The target was a DUF7344 domain-containing protein from unclassified Halobacteriales, possibly just one domain of it: MSSSGESADHSTVPEEVVADLLDSRRRCHLLAQLAASDGEALVEDLVAAVGAAEQNCGPSELDESTLGEVREEVFERHVPKLTATGVVEYDSMLDRLQLETPEVASRAAEELTDSGGNEVSQKQ

The starting design was a 90-residue minibinder: NAEEEFIKMVFENFKRFLRNFYKRFMRFLKKMISKAEKSGKGSKKKSKKRFEEFMERFREEFRQRVRYMIEYISEKLKEIREERRRRRAA

Predicted starting complex, target first:
């Protein structure tokens, strides 16, 4: 039973867990794009946005193979971890992701800026 | 201990999922009942098929979420034990 001083009521994610979640650049892109969409987005839109960000191109320049690969990894590796840790919720009926911990997504965006291979910042 | 605290976090997130899952299920159930009442007699077979499809999708979502939880716990426990082994070997 933890004291009330340090626990936030909306599921503070332990720092060790956050570090693990941010250890994947694609997962950081996913979180950053989800935050940019006001914390809710269809998986199809997120997959396109992540692919575009990784390729530094417009979404229309992505081929179906790239979109498929991104989508597969999102569902095989990222959604499982993000839901188990409470950072994201997945609604399979709407095929929609919802961000539950904006703080983690903010750190994901910072992680991309600090170690991005692309010097052109897309500041918002 | 780290293992116990980690498991508590995962369990609390699963409880939150259950609350939201219940709300979504009841909302969809109400919507399906409303559609059946509006469709009338000519589409009873179609309404029953849609209801069964939604029930299967909710059942599959629940099973999938349980799988995510179990797999994540198993993976993290393995990583914690391996990290302890490396620290002792160093």
């Amino acid at each position: 039973m933890s004291s009330s001083g340090e626990s936030a009521d909306h599921s503070t994610v332990p720092e060790e867990v956050v570090a693990d979640l941010l250890d994947s650049r694609r997962r950081c892109h996913l979180l950053a794009q989800l935050a940019a969409s006001d914390g809710e987005a269809l998986v199809e839109d997120l997959v396109a946005a992540v692919g575009a960000a990784e390729q530094n191109c417009g979404p229309s320049e992505l081929d179906e193979s790239t979109l498929g690969e991104v989508r597969e990894e999102v569902f095989e590796r990222h959604v499982p971890k993000l839901t188990a840790t409470g950072v994201v919720e997945y609604d399979s009926m709407l095929d929609r992701l919802q961000l539950e911990t904006p703080e983690v997504a903010s750190r994901a965006a910072e992680e991309l800026t600090d170690s991005g291979g692309n010097e052109v910042s897309q500041k918002q | 201990n780290a293992e116990e605290e980690f498991i508590k976090m995962v369990f609390e997130n699963f409880k939150r999922f259950l609350r939201n899952f219940y709300k979504r299920f009841m909302r969809f159930l109400k919507k399906m009942i409303s559609k059946a009442e509006k469709s009338g007699k000519g589409s009873k077979k179609k309404s029953k098929k849609r209801f069964e499809e939604f029930m299967e999708r909710f059942r599959e979502e629940f099973r999938q979420r349980v799988r995510y939880m179990i797999e994540y716990i198993s993976e993290k426990l393995k990583e914690i034990r391996e990290e302890r082994r490396r620290r002792r070997a160093a």

The site on the target included a helical stretch from Val79 to Thr85, a strand from Glu89 to Asp91, the loop residues Ser92 and Met93, and a patch around Pro14 and Val17. The binder faced it with two helices, the first presenting Met9, Asn13 and Arg24, and the second Arg57, Glu61, Arg65, Tyr68 and Tyr72, among others. Plausible as they may look, all the structures and binding effects described here were computed, not measured.

The first candidate was K76F, and it lowered predicted affinity. Lys76, on the binder's second helix, had only grazed the target's Asp20, and phenylalanine found no lasting partner. The binder's Phe6 settled against the target's Val17, but that did not make up the difference. An aromatic ring was probably a poor substitute for a positive charge near an acidic residue, so the starting design stayed in place.

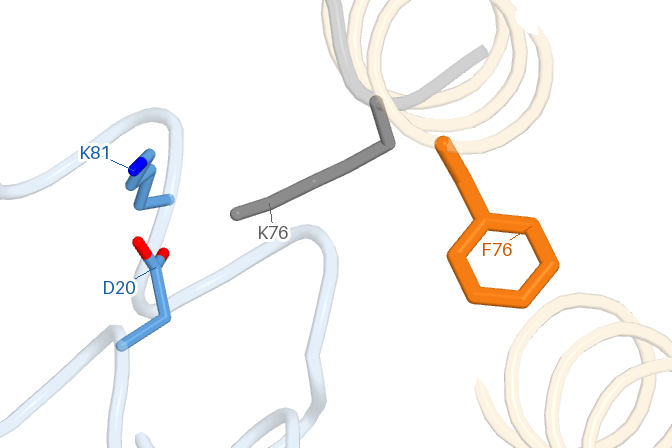
K76F near the target's Asp20 and Lys81, with the old side chain in gray, the new one in orange and the target's residues in blue. Throughout, dashed lines are the polar contacts of just the one model drawn; the text counts only contacts that most of the models share.

F6I was worth a look, because it improved predicted binding. Phe6, early in the first helix, had no consistent contact with the target, whereas isoleucine brushed the target's Val17. The binder's Met9 also came to rest against the target's Thr85. With so light a direct contact, the gain may have come from the smaller hydrophobic side chain letting this end of the helix sit better. The mutation was kept.

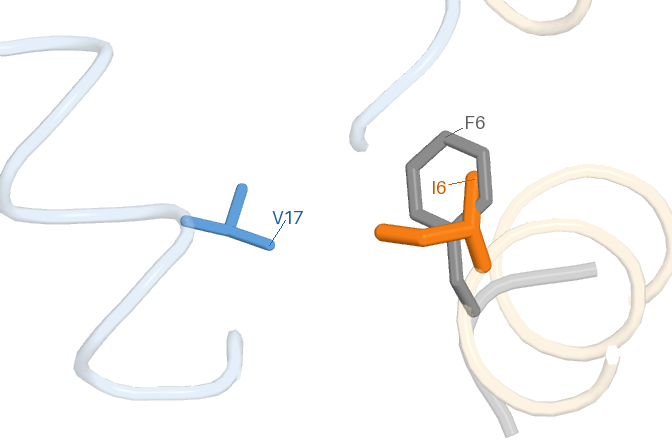
F6I beside the target's Val17.

What Y68W produced was tighter modelled binding than the F6I design. Tyr68, on the second helix, had leaned on the target's Val79 and Pro80. Tryptophan held on to both and also reached Thr83 and Tyr90, although the binder's Asn13 stopped pressing against the target's Thr85. The larger ring likely covered more of this mostly nonpolar patch. The best design so far now carried F6I/Y68W.

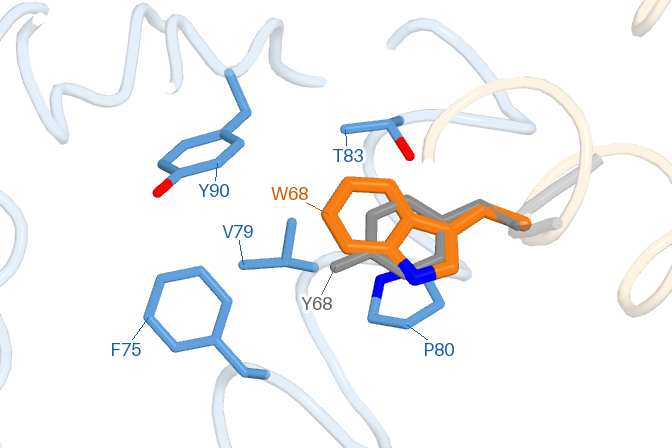
Y68W with the target's Phe75, Val79, Pro80, Thr83 and Tyr90.

The E61N variant was predicted to lose affinity relative to that design. Glu61, on the second helix, had nestled against the target's Ser92 and hydrogen bonded to both its side chain and its backbone, despite lying near the similarly charged Asp91. Asparagine removed the repulsion but kept only the side-chain bond. A new contact between the binder's Phe17 and the target's Glu89 did not compensate. The fit around Ser92 apparently mattered more than the charge clash, and Glu61 stayed.

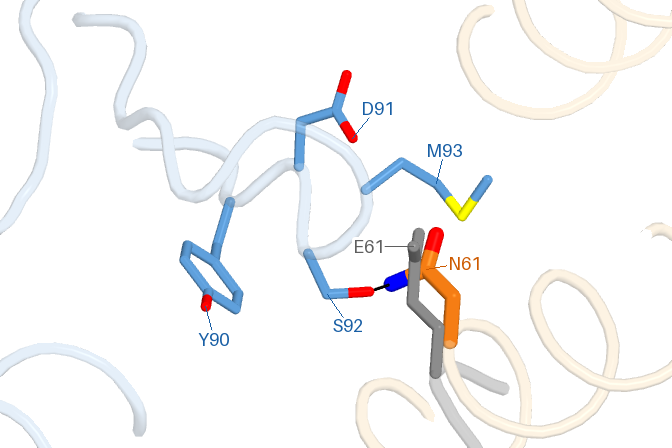
E61N with the target's Tyr90, Asp91, Ser92 and Met93.

Grafting F17G onto the best design so far greatly loosened its predicted grip. Phe17, in the first helix, had no persistent target contact in that design, and glycine merely skimmed the target's Glu89. Other parts of the interface shifted: the binder's Phe58 left the target's Met93, Arg57 lost its hydrogen bond to that residue's backbone, and Phe21 moved against it. Glycine favors helices poorly and leaves a hole where a ring used to be, so Phe17 was probably supporting the binder's own fold. It was retained.

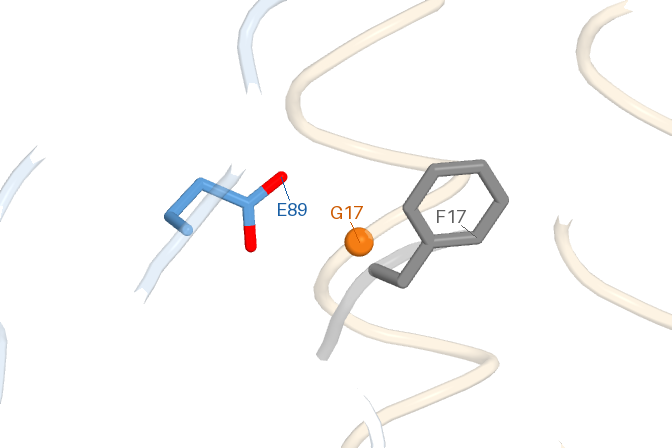
F17G near the target's Glu89.

The computed verdict on E5R was that it made little difference. Glu5, near the start of the first helix, had not engaged the target in any lasting way. Arginine lay against the target's Pro14 and formed a salt bridge with Glu16. Such contacts may be worth little at an exposed edge, where water competes for the charges, and the mutation was not carried forward.

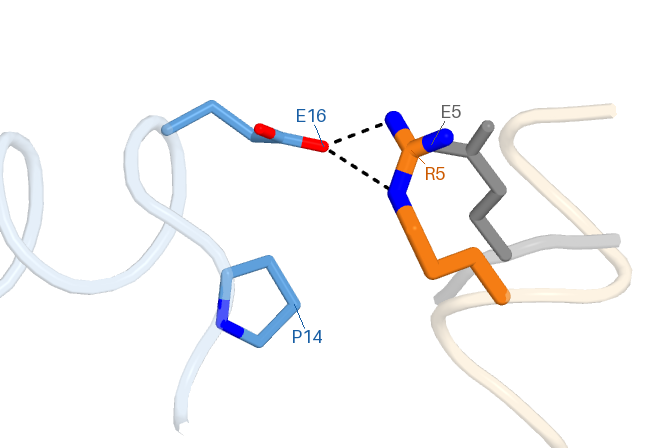
E5R with the target's Pro14 and Glu16.

Here's what E61P did to this binder: it lowered predicted affinity. Proline still touched the target's Ser92 but made none of glutamate's hydrogen bonds, and the binder's nearby Arg57 lost its hold on the target's Met93. A salt bridge appeared between the binder's Lys76 and the target's Asp20 without rescuing the design. As with asparagine, the fit at Ser92 seemed to suffer, and proline may also have distorted the helix. The mutation was dropped.

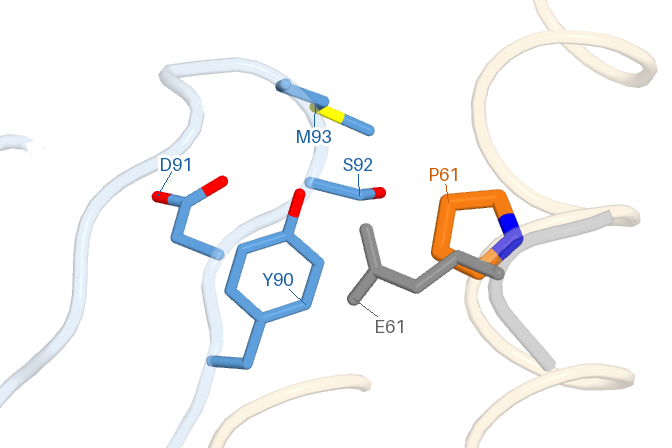
E61P with the target's Tyr90, Asp91, Ser92 and Met93.

V10S was worth a look, because it hardly moved predicted binding. Val10, on the first helix, had made only glancing contact with the target's Ala84. Serine gave that up, while the binder's Arg16 picked up a hydrogen bond to the target's Ser11. Position 10 appeared to contribute little directly, and valine stayed.

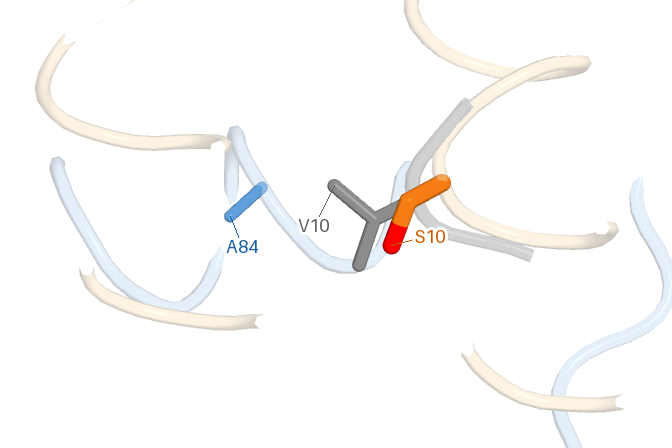
V10S near the target's Ala84.

What E61D produced was weaker modelled binding. Aspartate kept glutamate's charge, its contact with the target's Ser92 and the hydrogen bond to that side chain, but missed the backbone. The binder's Arg57 bonded to the Ser92 backbone instead. Since asparagine, proline and aspartate all did worse, the likeliest reading was that this position needed glutamate's reach, and that charge alone was not enough. Glu61 remained.

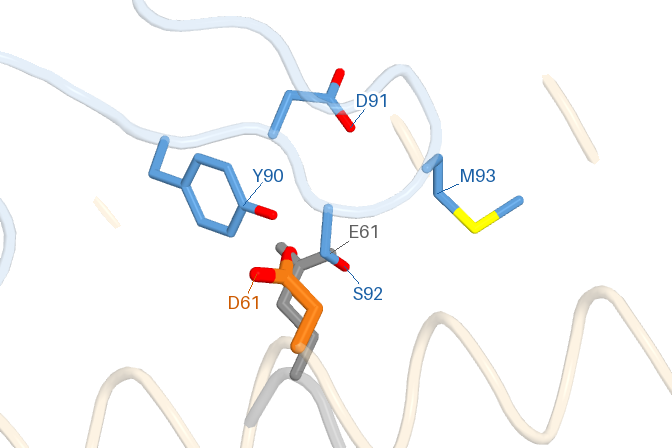
E61D with the target's Tyr90, Asp91, Ser92 and Met93.

The N13D variant was predicted to lose a great deal of affinity. Asn13, on the first helix, had hydrogen bonded to the target's Ser11 and the backbone of Ala84 and Thr85, while resting against Gly86. With aspartate, the binder could not be placed reliably on the target, so there were no new contacts to compare. Backbone carbonyls at the end of a helix welcome a hydrogen bond donor, and replacing one with a negative charge probably made this spot repulsive. The mutation was discarded.

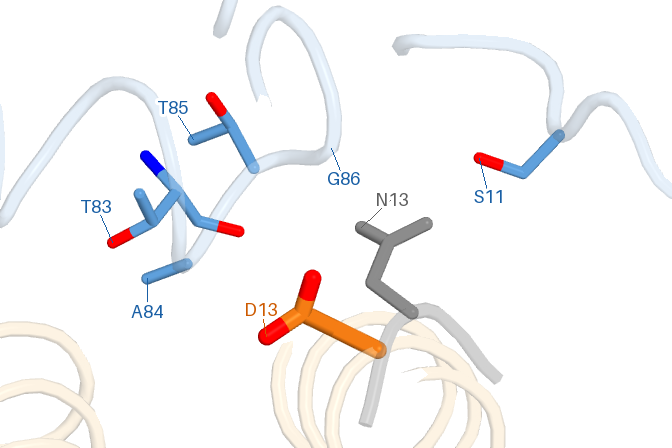
N13D laid onto the earlier design's pose, with the target's Ser11, Thr83, Ala84, Thr85 and Gly86.

Grafting N20R onto the best design so far left its predicted grip about the same. Asn20, on the first helix, had hydrogen bonded to the target's Glu89, and arginine formed a salt bridge with Glu100 instead. This looked like an even trade between acidic partners, so Asn20 stayed. The binder's Glu61 also lost its bond to the target's Ser92 backbone here, a hint that this bond alone did not explain the results at position 61.

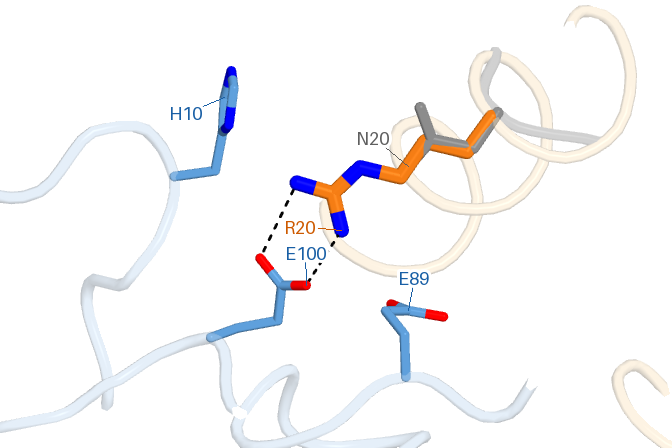
N20R with the target's His10, Glu89 and Glu100.

The computed verdict on R24Y was strongly detrimental. Arg24, on the first helix, had lain against the target's Asp91 and formed a salt bridge with it, whereas tyrosine made no stable contact. The binder's Arg57 and Glu61 also lost their hydrogen bonds to the backbone of the target's Met93 and Ser92. New contacts farther away, including a salt bridge from the binder's Glu75 to the target's Lys81, did not offset this. Arg24 seemed to anchor the region, and it was kept.

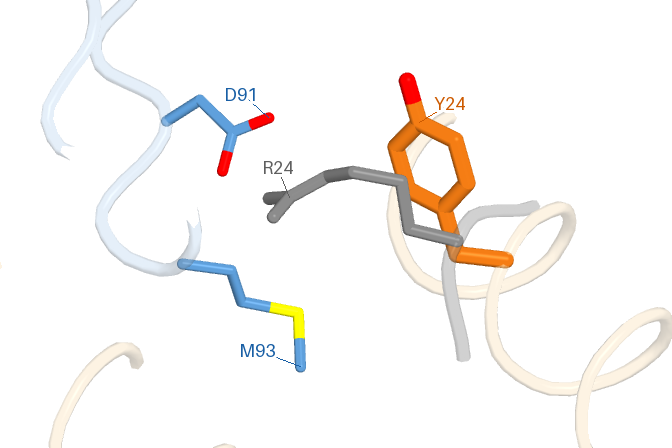
R24Y with the target's Asp91 and Met93.

Here's what N13S did to this binder: it kept predicted affinity roughly unchanged. Of asparagine's contacts, serine preserved only the hydrogen bond to the target's Ala84 backbone, while the binder's Arg16 moved against the target's Glu100. Set beside N13D, this suggested that a small neutral donor was enough here and that the full network was dispensable. With nothing gained, Asn13 stayed.

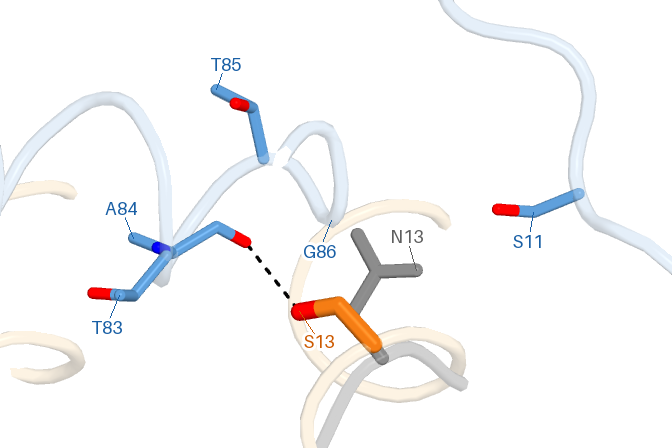
N13S with the target's Ser11, Thr83, Ala84, Thr85 and Gly86.

R24V was worth a look, because it severely impaired predicted binding. Valine touched the target's Met93 but could not replace the salt bridge to Asp91, and the binder's Arg57 and Glu61 again lost their bonds to the target's backbone. A small side chain failed much as tyrosine had, which pointed to the missing charge more than to crowding. The mutation was set aside.

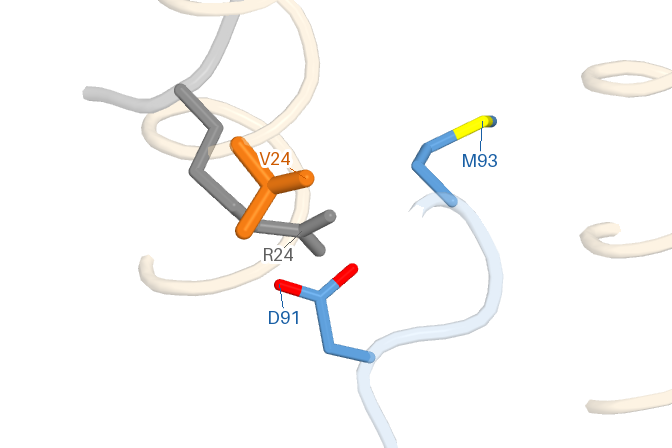
R24V with the target's Asp91 and Met93.

What R65M produced was far weaker modelled binding. Arg65, on the second helix, had rested against the target's Thr83 and hydrogen bonded to its backbone. The methionine variant yielded no trustworthy model of the complex. Methionine is also long and flexible, but has neither the charge nor the hydrogen bond donors, so arginine's polar tip was probably what counted. Arg65 was retained.

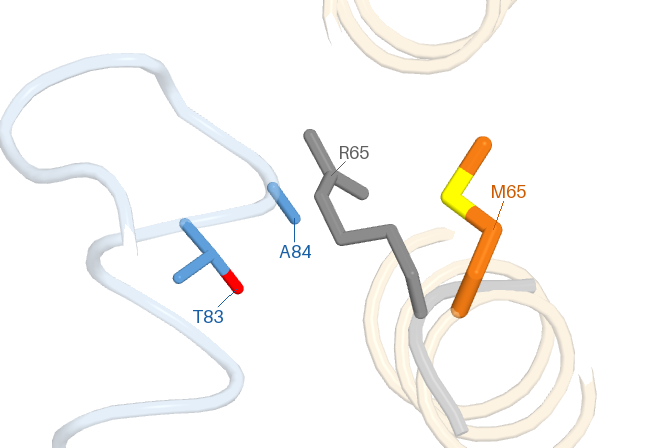
R65M laid onto the earlier design's pose, with the target's Thr83 and Ala84.

The R24F variant was predicted to lose much of its affinity. Phenylalanine found no consistent partner in place of the target's Asp91. The binder's Glu61 lost its snug fit and backbone bond at Ser92, and Arg65 lost its hydrogen bond to the target's Thr83. Every uncharged replacement at position 24 had now unsettled contacts on the other helix, consistent with the salt bridge positioning both. Arg24 stayed.

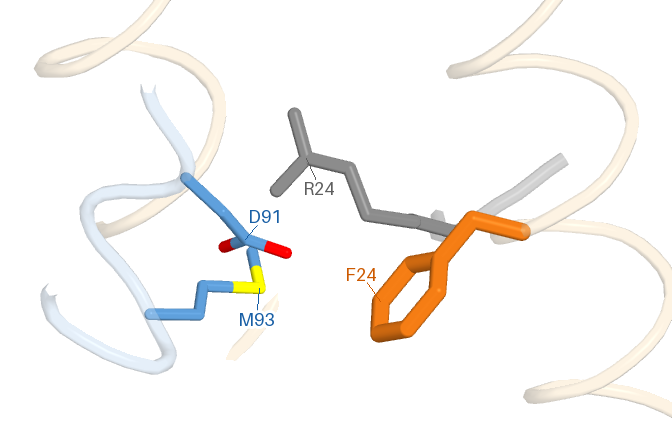
R24F with the target's Asp91 and Met93.

The best design overall was F6I/Y68W, which had a confidently modelled interface and far better predicted binding than the start: NAEEEIIKMVFENFKRFLRNFYKRFMRFLKKMISKAEKSGKGSKKKSKKRFEEFMERFREEFRQRVRWMIEYISEKLKEIREERRRRRAA

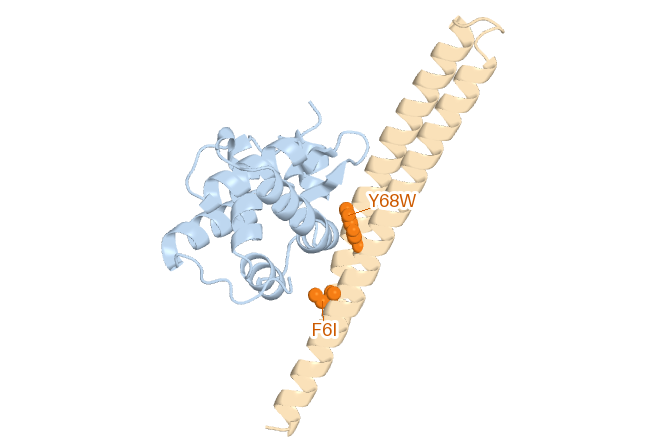
The whole final complex, with the target in pale blue, the binder in pale orange and the side chains that differ from the start as orange spheres.

The predictions favored a binder with firm polar anchors: arginine at 24 for the target's Asp91, arginine at 65 for the Thr83 backbone, glutamate at 61 to reach Ser92, and a neutral donor such as asparagine or serine at 13 for the Ala84 backbone. Around these, they favored tryptophan at 68 across the target's Val79, Pro80, Thr83 and Tyr90, isoleucine at 6 near Val17, and phenylalanine at 17, probably to support the fold. The binder's Met9, Arg16, Arg57, Phe58 and Tyr72 also contacted the target but were never mutated, while the changes at 5, 10 and 20 mattered little. The things to avoid, by these predictions, were uncharged replacements at 24 or 65, a negative charge at 13, shorter side chains or proline at 61, glycine at 17, and phenylalanine in place of Lys76.